Interviewer: What surface does this minibinder cover on its target, the delta subunit of Mycoplasma DNA polymerase III?

Designer: Its two helices lie across a mostly helical patch, where isoleucines, a tyrosine and a methionine are bordered by charged side chains. All structures and outcomes here are computed, and none has been checked by experiment.

Interviewer: The target sequence is: MYFVYSEDFFLMNQKIDEIIKKNQNKDNCEIKTFSLTEDDFNDIYDNVTNFSFFSDQTIIVISEAYFVNESKTSFNKNFSLTKLTEMIKNKNPNNIVIFSMNSNKFSKKLKIAKFIEQNCNVIYLKPYDQKQTIDYIIKYLNSKNKKIDNKLANEIYNYLPNDLQTITNELNKLASLSSELDLDIIKNVFAKYHQDDVFMLVDAFISNDISKFIKLYKDYVSINDDIIALISLLETNLTFYRDVLILKQQFLSQQEISSMLNSHPYRVKLAMNNKYNIKQLNDKIKIVYKIFKGIISSEMDKNIIVEYELIKNMGG

The starting binder is: SKELMKWLSKEFAAAMDAIYSPIAEVSEKIKDGENPDENKRLLKRLRELLVATYAAMQEVVRAGR

Co-folded model of the target and the binder:
């Protein structure tokens, strides 16, 4: 029996697939998948404990195994810790059971968690850090006969979300190209993922990080000489982040918010993970509107007005 | 005249950049915990200079009408 858990859904499922392949008989193995939140526990219990006359082995994957997590979880009907313990004790010895939990919150203090540690091979998969993700990119592309160096792998990493499933999907697109990979190809293929640069600029403005804002602003204006486009960019992104937070307070998921706002999921991810409240965002939105009004009423150079008003606002 | 105003705009931008640079440096030192009381006082004075410089530039522009 196995208990596999991770914050990283991709790593968790990759490990489950590895366990399945390692434990499969060649010709007569049945794989059944259940969820503790979606399926009747009596059905799960019966499948774990029963004999099959038509298969030599059954591998049973049971997802949403949050019973080792101290947080509240609504399991489906007929679930109890008593029945779970009985199921484990009465498991058909020909069956392989794999529990999974998309979380790092395995509480070793819980009586049921101690029971799981005594009866299961418990496997935790730590999410990759930046270095591990870059190493993954290099190894994955090498396995597809696309050799790249560390510098280019760093550029790929910078253009992509921190999501191994998305990263892997995008690496497959790069691997399908006939040409050698260079920085221009990476920029063109991943242009839609430039949301990090915008997020960092907006983040610096909201957080009143003057030194970070000035560095990012100087980089922006070195390429873009349209100050009205910059102030419009701030307004659009501040409003977007506010709208995402309002919807998050209504308990909508990232996917639901992305669909409702017709926005790329990564942009929503950045907005949902920000540390700001709606009041902070509204206060900054008001400053942007004040600047728009000030530009109309002044004969001074618009660039000077915008720079001054933004930098002045962050002081305090 | 238009030529004077273009020249003034370039000079104003340079003057403001000369104030922004020390503001950014002092702000980073405060973030790093370097002499925080002294650097907070310096930042306050630099920000006062920025506001006064901008106000003076506004008056020059208005007088040029």
């Amino acid at each position: 029996m196995y208990f596999v858990y991770s914050e990283d859904f991709f790593l968790m499922n990759q490990k489950i697939d590895e366990i399945i392949k390692k434990n499969q008989n060649k010709d007569n193995c049945e794989i059944k998948t259940f969820s503790l939140t979606e399926d009747d526990f009596n059905d799960i219990y019966d499948n774990v404990t029963n004999f099959s006359f038509f298969s030599d082995q059954t591998i049973i994957v049971i997802s949403e195994a949050y019973f080792v997590n101290e947080s509240k979880t609504s399991f489906n009907k007929n679930f109890s810790l008593t029945k779970l313990t009985e199921m484990i004790k009465n498991k058909n010895p020909n069956n392989i059971v794999i529990f999974s939990m998309n979380s790092n919150k395995f509480s070793k203090k819980l009586k049921i968690a101690k029971f799981i540690e005594q009866n299961c091979n418990v496997i935790y998969l730590k999410p990759y850090d930046q270095k591990q993700t870059i190493d993954y990119i290099i190894k994955y592309l090498n396995s597809k006969n696309k050799k790249i160096d560390n510098k280019l792998a760093n550029e790929i990493y910078n253009y992509l979300p921190n999501d191994l499933q998305t990263i892997t999907n995008e690496l497959n697109k790069l691997a399908s190209l006939s040409s050698e990979l260079d920085l221009d190809i990476i920029k063109n293929v991943f242009a839609k993922y430039h949301q990090d640069d915008v997020f960092m600029l907006v983040d610096a403005f909201i957080s009143n990080d003057i030194s970070k804002f000035i560095k990012l602003y100087k980089d922006y204006v070195s390429i873009n000489d349209d100050i009205i486009a910059l102030i419009s960019l701030l307004e659009t992104n501040l409003t977007f982040y506010r709208d995402v937070l309002i919807l998050k307070q209504q308990f909508l998921s990232q996917q639901e918010i992305s669909s409702m706002l017709n926005s790329h999921p990564y942009r929503v991810k950045l907005a949902m993970n920000n540390k700001y409240n709606i009041k902070q965002l509204n206060d900054k939105i008001k400053i942007v509107y004040k600047i728009f009004k000030g530009i109309i009423s002044s004969e001074m150079d618009k660039n000077i007005i915008v720079e001054y008003e933004l930098i002045k606002n962050m002081g305090g | 005249s238009k030529e004077l105003m273009k020249w003034l705009s370039k000079e104003f931008a340079a003057a403001m950049d000369a104030i922004y640079s020390p503001i950014a440096e002092v702000s980073e030192k405060i973030k790093d915990g370097e002499n925080p009381d002294e650097n907070k006082r310096l930042l306050k004075r630099l920000r006062e200079l920025l506001v006064a410089t901008y106000a003076a530039m506004q008056e020059v522009v208005r007088a040029g009408r």

Would serine 9 to threonine, glutamate 28 to leucine and methionine 57 to glutamine make the binder better?

Designer: Probably not; it looks far worse. The original residues only graze the target, at Asp301, Ile304, Ser211 and Met300. The mutant has no reliable predicted placement, which such light contacts do not explain.

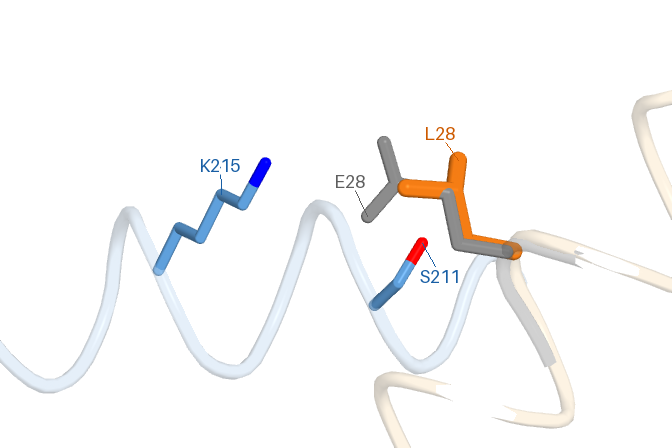
Glutamate 28 (gray) to leucine (orange), overlaid on the earlier pose, with target Ser211 and Lys215 in blue. Throughout, dashed lines are the polar contacts of just the one model drawn; the text counts only contacts that most of the models share.

Interviewer: Does glutamine 58 to histidine undermine what the starting binder does well?

Designer: Yes, severely, in the prediction. Gln58, on the second helix, rests against target Met300, and the mutant cannot be placed with confidence. A rigid ring may fit poorly where a flexible amide sits.

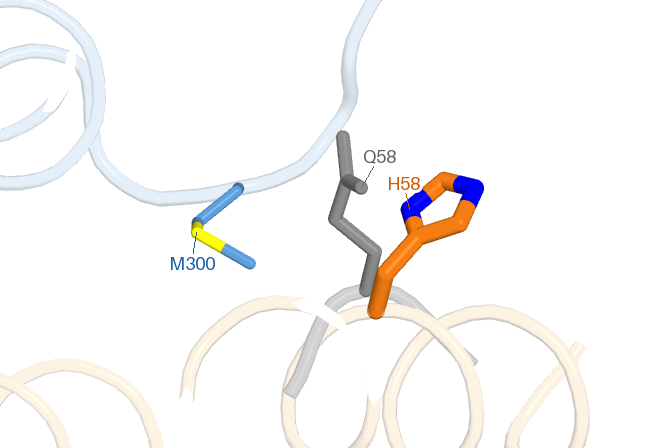
Glutamine 58 to histidine, overlaid on the earlier pose, with target Met300.

Interviewer: How does serine 9 to glutamine with valine 51 to aspartate compare with the start in affinity?

Designer: It is predicted to outperform it, and becomes the current lead. Both old residues scarcely reach the target. Gln9 now hydrogen-bonds to the backbone of target Asp301, while Asp51 lies against target Tyr308, hydrogen-bonds to it and forms a salt bridge with Lys312. Binder Ala13 and Met57 also gain packing. Longer reach and complementary charge could both contribute.

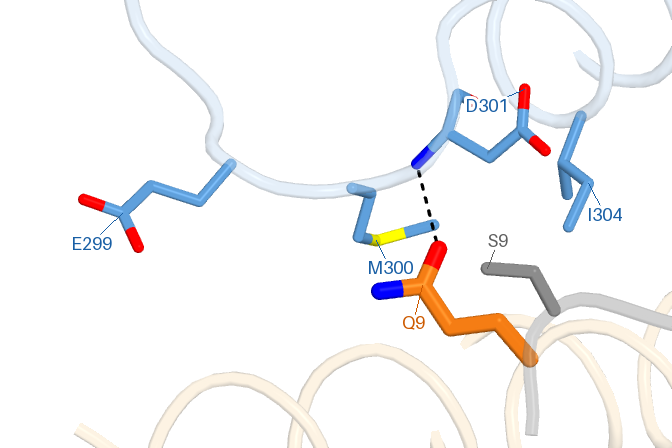
Serine 9 to glutamine, with target Asp301 and Ile304.

Interviewer: What consequence does valine 61 to methionine have for binding?

Designer: Essentially none is predicted, so valine stays. Val61 touches target Glu299 and Met300, whereas methionine keeps only Met300.

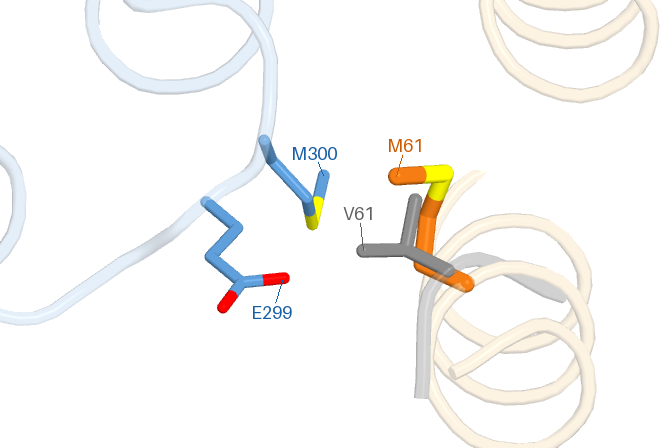
Valine 61 to methionine, with target Glu299 and Met300.

Interviewer: Would leucine 8 to isoleucine, lysine 31 to aspartate and arginine 47 to phenylalanine improve the binder?

Designer: Probably, yes, and all three carry forward. Arg47 packs only against target Gly315, while Phe47 also reaches Ile210, Ile311 and Lys312, a largely nonpolar surface suited to a ring. Position 8 makes no lasting contact, and Asp31 trades a salt bridge with target Asp209 for likely repulsion. The ring may outweigh that cost, though this mutant does not isolate it.

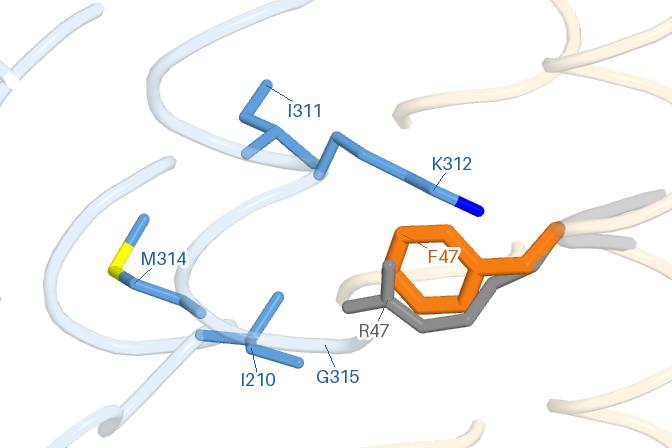
Arginine 47 to phenylalanine, with target Ile210, Ile311, Lys312 and Gly315.

Interviewer: Do methionine 16 to tyrosine, aspartate 17 to tyrosine and aspartate 51 to lysine undermine the current lead?

Designer: Yes, they are predicted to. The tyrosines add packing and hydrogen bonds around target Ile304, Glu307 and Tyr308. But Lys51 gives up the bonds to target Tyr308 and Lys312, and binder Gln9 and Tyr20 lose their hydrogen bonds to the target backbone. Reversing the charge near Lys312 is one plausible cause.

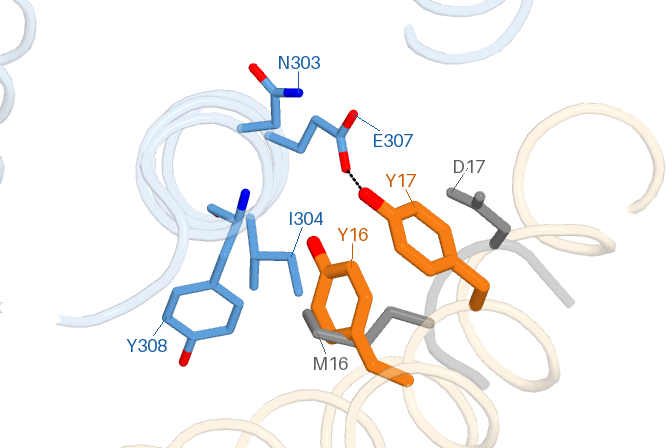
Methionine 16 and aspartate 17 to tyrosine, with target Ile304, Glu307 and Tyr308.

Interviewer: How does alanine 24 to isoleucine compare with the current lead?

Designer: Its predicted affinity matches closely, so alanine stays. Isoleucine keeps target Ile214 and adds Ser211, but binder Tyr20 loses its hydrogen bond, perhaps cancelling the gain.

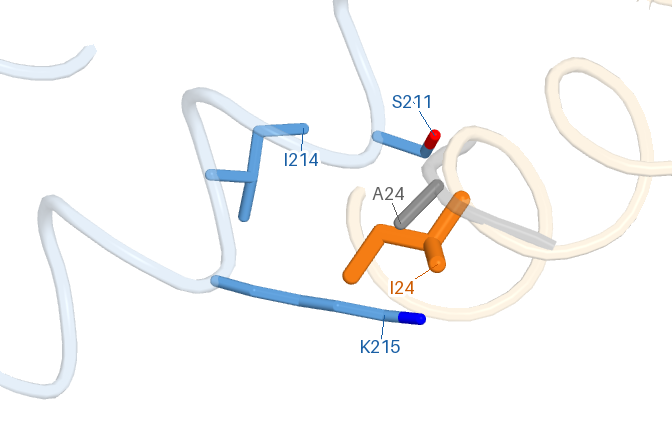
Alanine 24 to isoleucine, with target Ser211 and Ile214.

Interviewer: What do proline 22 to arginine and serine 27 to alanine do to binding?

Designer: Modelled binding is about the same, and neither is kept. Position 22 stays off the target, and position 27 merely shifts from target Ile210 to Ser211.

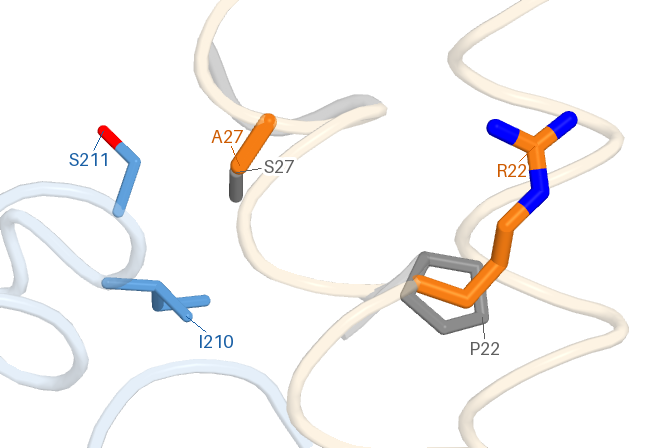
Serine 27 to alanine and proline 22 to arginine, with target Ile210 and Ser211.

Interviewer: Would alanine 24 to tyrosine make the binder better?

Designer: Probably not; it looks unchanged. Like isoleucine, tyrosine adds target Ser211 to the Ile214 contact. The site seems to accept bulk without rewarding it.

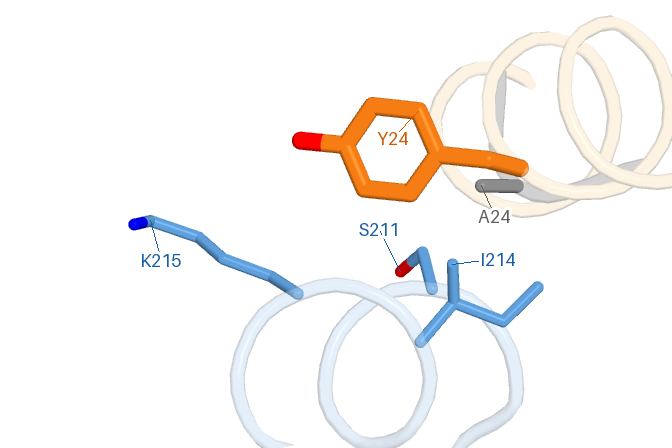
Alanine 24 to tyrosine, with target Ser211 and Ile214.

Interviewer: Does serine 27 to alanine alone undermine the current lead?

Designer: No, it is predicted to keep pace. Either residue sits against target Ile210, suggesting that the hydroxyl matters little.

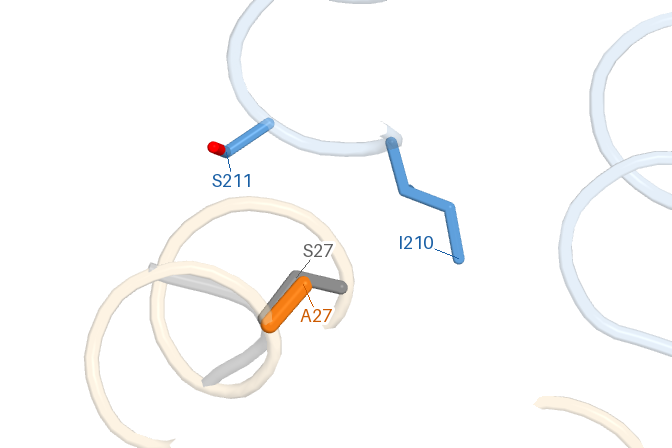
Serine 27 to alanine, with target Ile210 and Ser211.

Interviewer: I would like to know how serine 21 to aspartate compares in affinity.

Designer: It is expected to match the current lead, and is not kept. A hydrogen bond to target Lys218 becomes a salt bridge, while binder Arg65 loses its bridge to target Glu299, possibly an even trade.

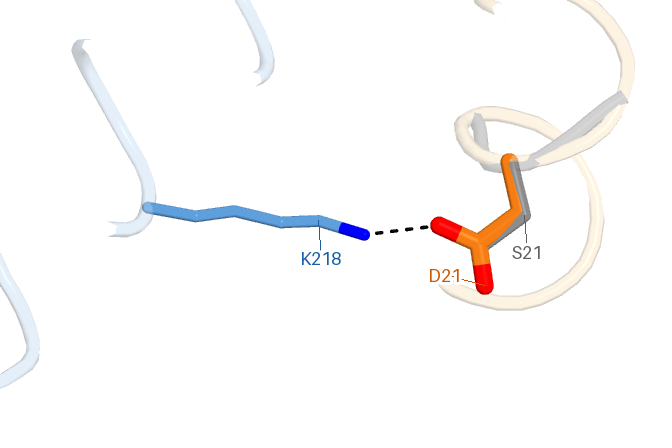
Serine 21 to aspartate, with target Lys218.

Interviewer: What consequence does aspartate 31 to lysine have?

Designer: Predicted binding becomes stronger, making this the current lead. The restored lysine lies against target Asp209 and replaces a pairing of like charges with a salt bridge. Binder Glu28 also regains a hydrogen bond to target Ser211. This suggests that the earlier triple mutant improved despite Asp31.

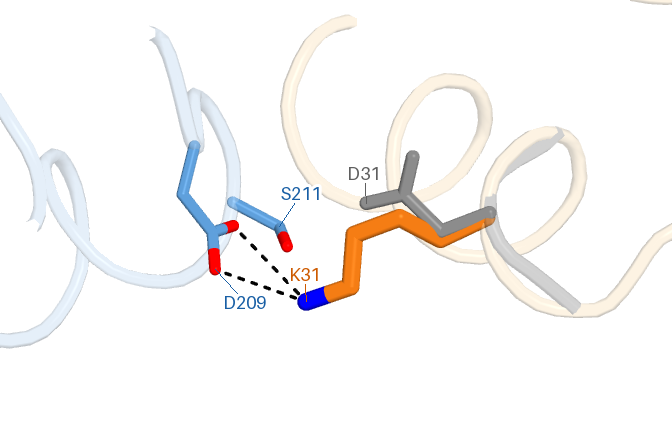
Aspartate 31 to lysine, the old binder overlaid on the new pose, with target Asp209 and Ser211.

Interviewer: Would tyrosine 20 to aspartate and phenylalanine 47 to leucine improve the binder?

Designer: Probably not; it looks far worse, with no dependable placement. Tyr20 covers target Glu307 and Ile311 and hydrogen-bonds to the backbone of Tyr308, while Phe47 covers Ile210, Ile311 and Gly315. Removing both rings probably strips away packing, and Glu307 may repel the aspartate.

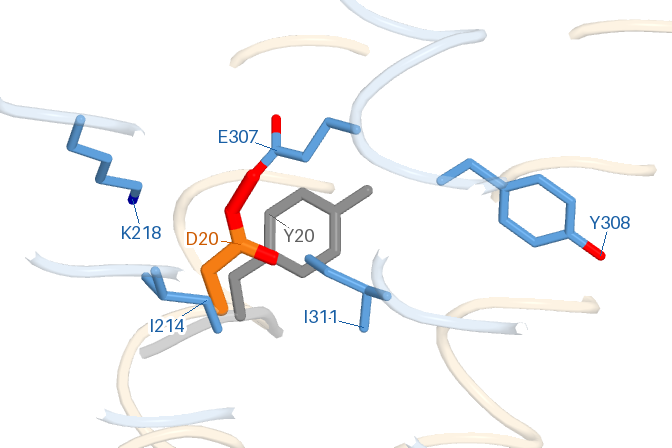
Tyrosine 20 to aspartate, with target Glu307, Tyr308 and Ile311.

Interviewer: Do isoleucine 23 to alanine and glutamate 28 to leucine undermine the current lead?

Designer: Yes, the mutant is predicted to be worse. Ala23 loses light contact with target Ile210 and Ile214, and Leu28 cannot keep the hydrogen bond to Ser211. Binder Ala24 and Lys31 lose some packing too. Either edit could be responsible.

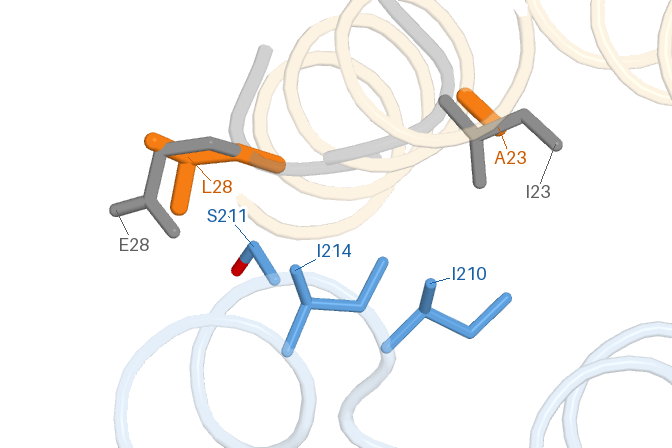
Glutamate 28 to leucine and isoleucine 23 to alanine, with target Ile210, Ser211 and Ile214.

Interviewer: How does the mutant with glutamine 9 to methionine, alanine 24 to valine and leucine 50 to phenylalanine compare?

Designer: It falls far short in the prediction, and its placement is uncertain. Methionine cannot reproduce Gln9's hydrogen bond to target Asp301, and phenylalanine may crowd target Tyr308, where Leu50 rests. Valine seems less suspect, since position 24 tolerates larger residues.

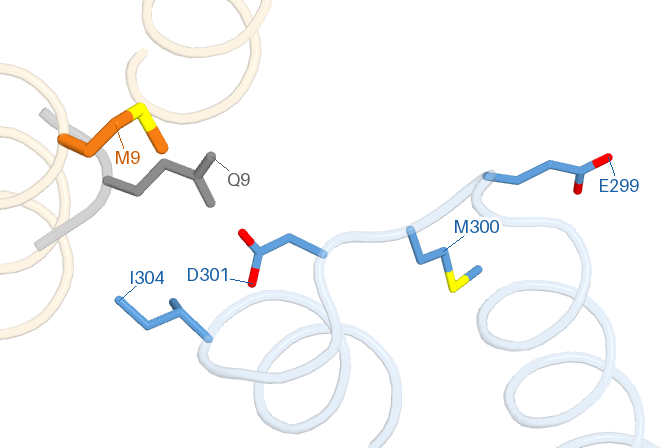
Glutamine 9 to methionine, with target Asp301 and Ile304.

Interviewer: What follows from serine 27 to isoleucine, methionine 57 to leucine and arginine 65 to alanine?

Designer: Predicted binding becomes much weaker. Ile27 adds target Ser211 to its Ile210 contact, and Leu57 retains Met300 and Ile304. However, Ala65 forfeits the salt bridge to target Glu299, and binder Lys31 loses packing against target Asp209. The Glu299 bridge also disappears in the harmless Asp21 mutant, so the contacts do not fully explain this drop.

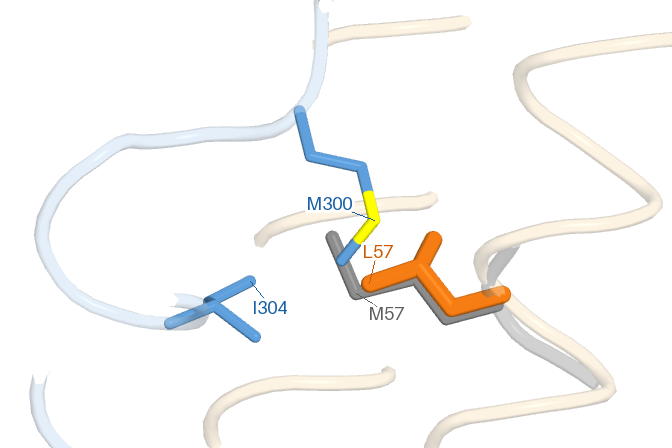
Methionine 57 to leucine, with target Met300 and Ile304.

Interviewer: Would serine 27 to alanine make the binder better now that it has Lys31?

Designer: Probably not; it looks unchanged. Both residues again touch target Ile210, and serine stays.

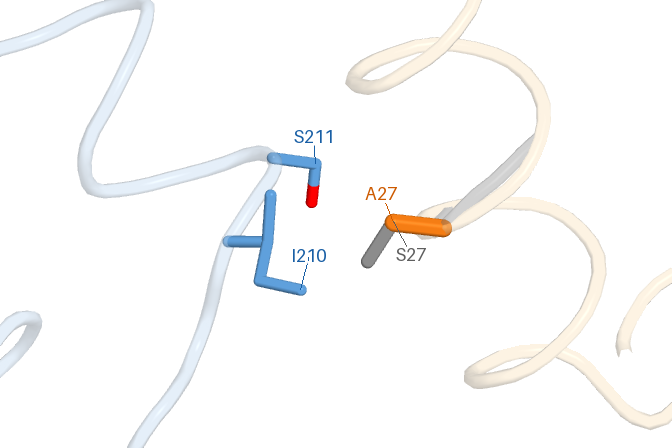
Serine 27 to alanine, with target Ile210 and Ser211.

Interviewer: Which design ranks best overall?

Designer: The one that differs from the start by Ile8, Gln9, Phe47 and Asp51. It ranks far above the start, with a confidently predicted interface: SKELMKWIQKEFAAAMDAIYSPIAEVSEKIKDGENPDENKRLLKRLFELLDATYAAMQEVVRAGR

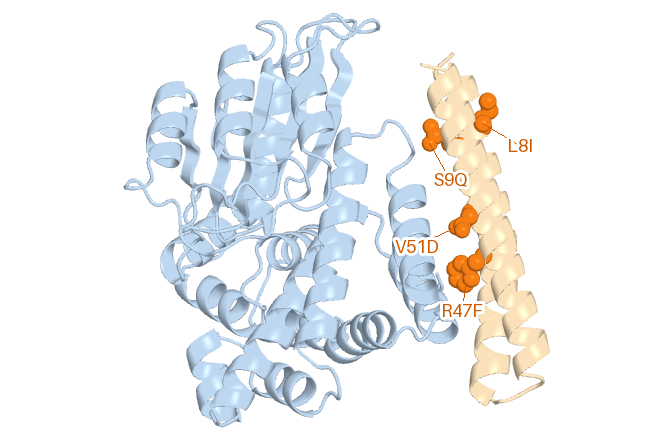
The final complex, with the target pale blue, the binder pale orange and side chains that differ from the start as orange spheres.

Interviewer: What does this target want from a binder?

Designer: The predictions favor a nonpolar and aromatic center. Binder Tyr20 and Phe47 cover target Ile311, binder Met16, Leu50 and Tyr54 surround target Tyr308, and binder Met57 lies against target Met300 and Ile304.

Around that center they favor matched polar partners: a positive residue at 31 for target Asp209, a negative one at 51 for Lys312 and Tyr308, and hydrogen-bonding side chains at 9 and 28 for Asp301 and Ser211. Of these, only position 31 is isolated by a single edit.

They disfavor aspartate at 31, histidine at 58 and losing the rings at 20 and 47 together. Extra bulk at 24 or 61, or alanine at 27, appears to be tolerated but brings no predicted gain.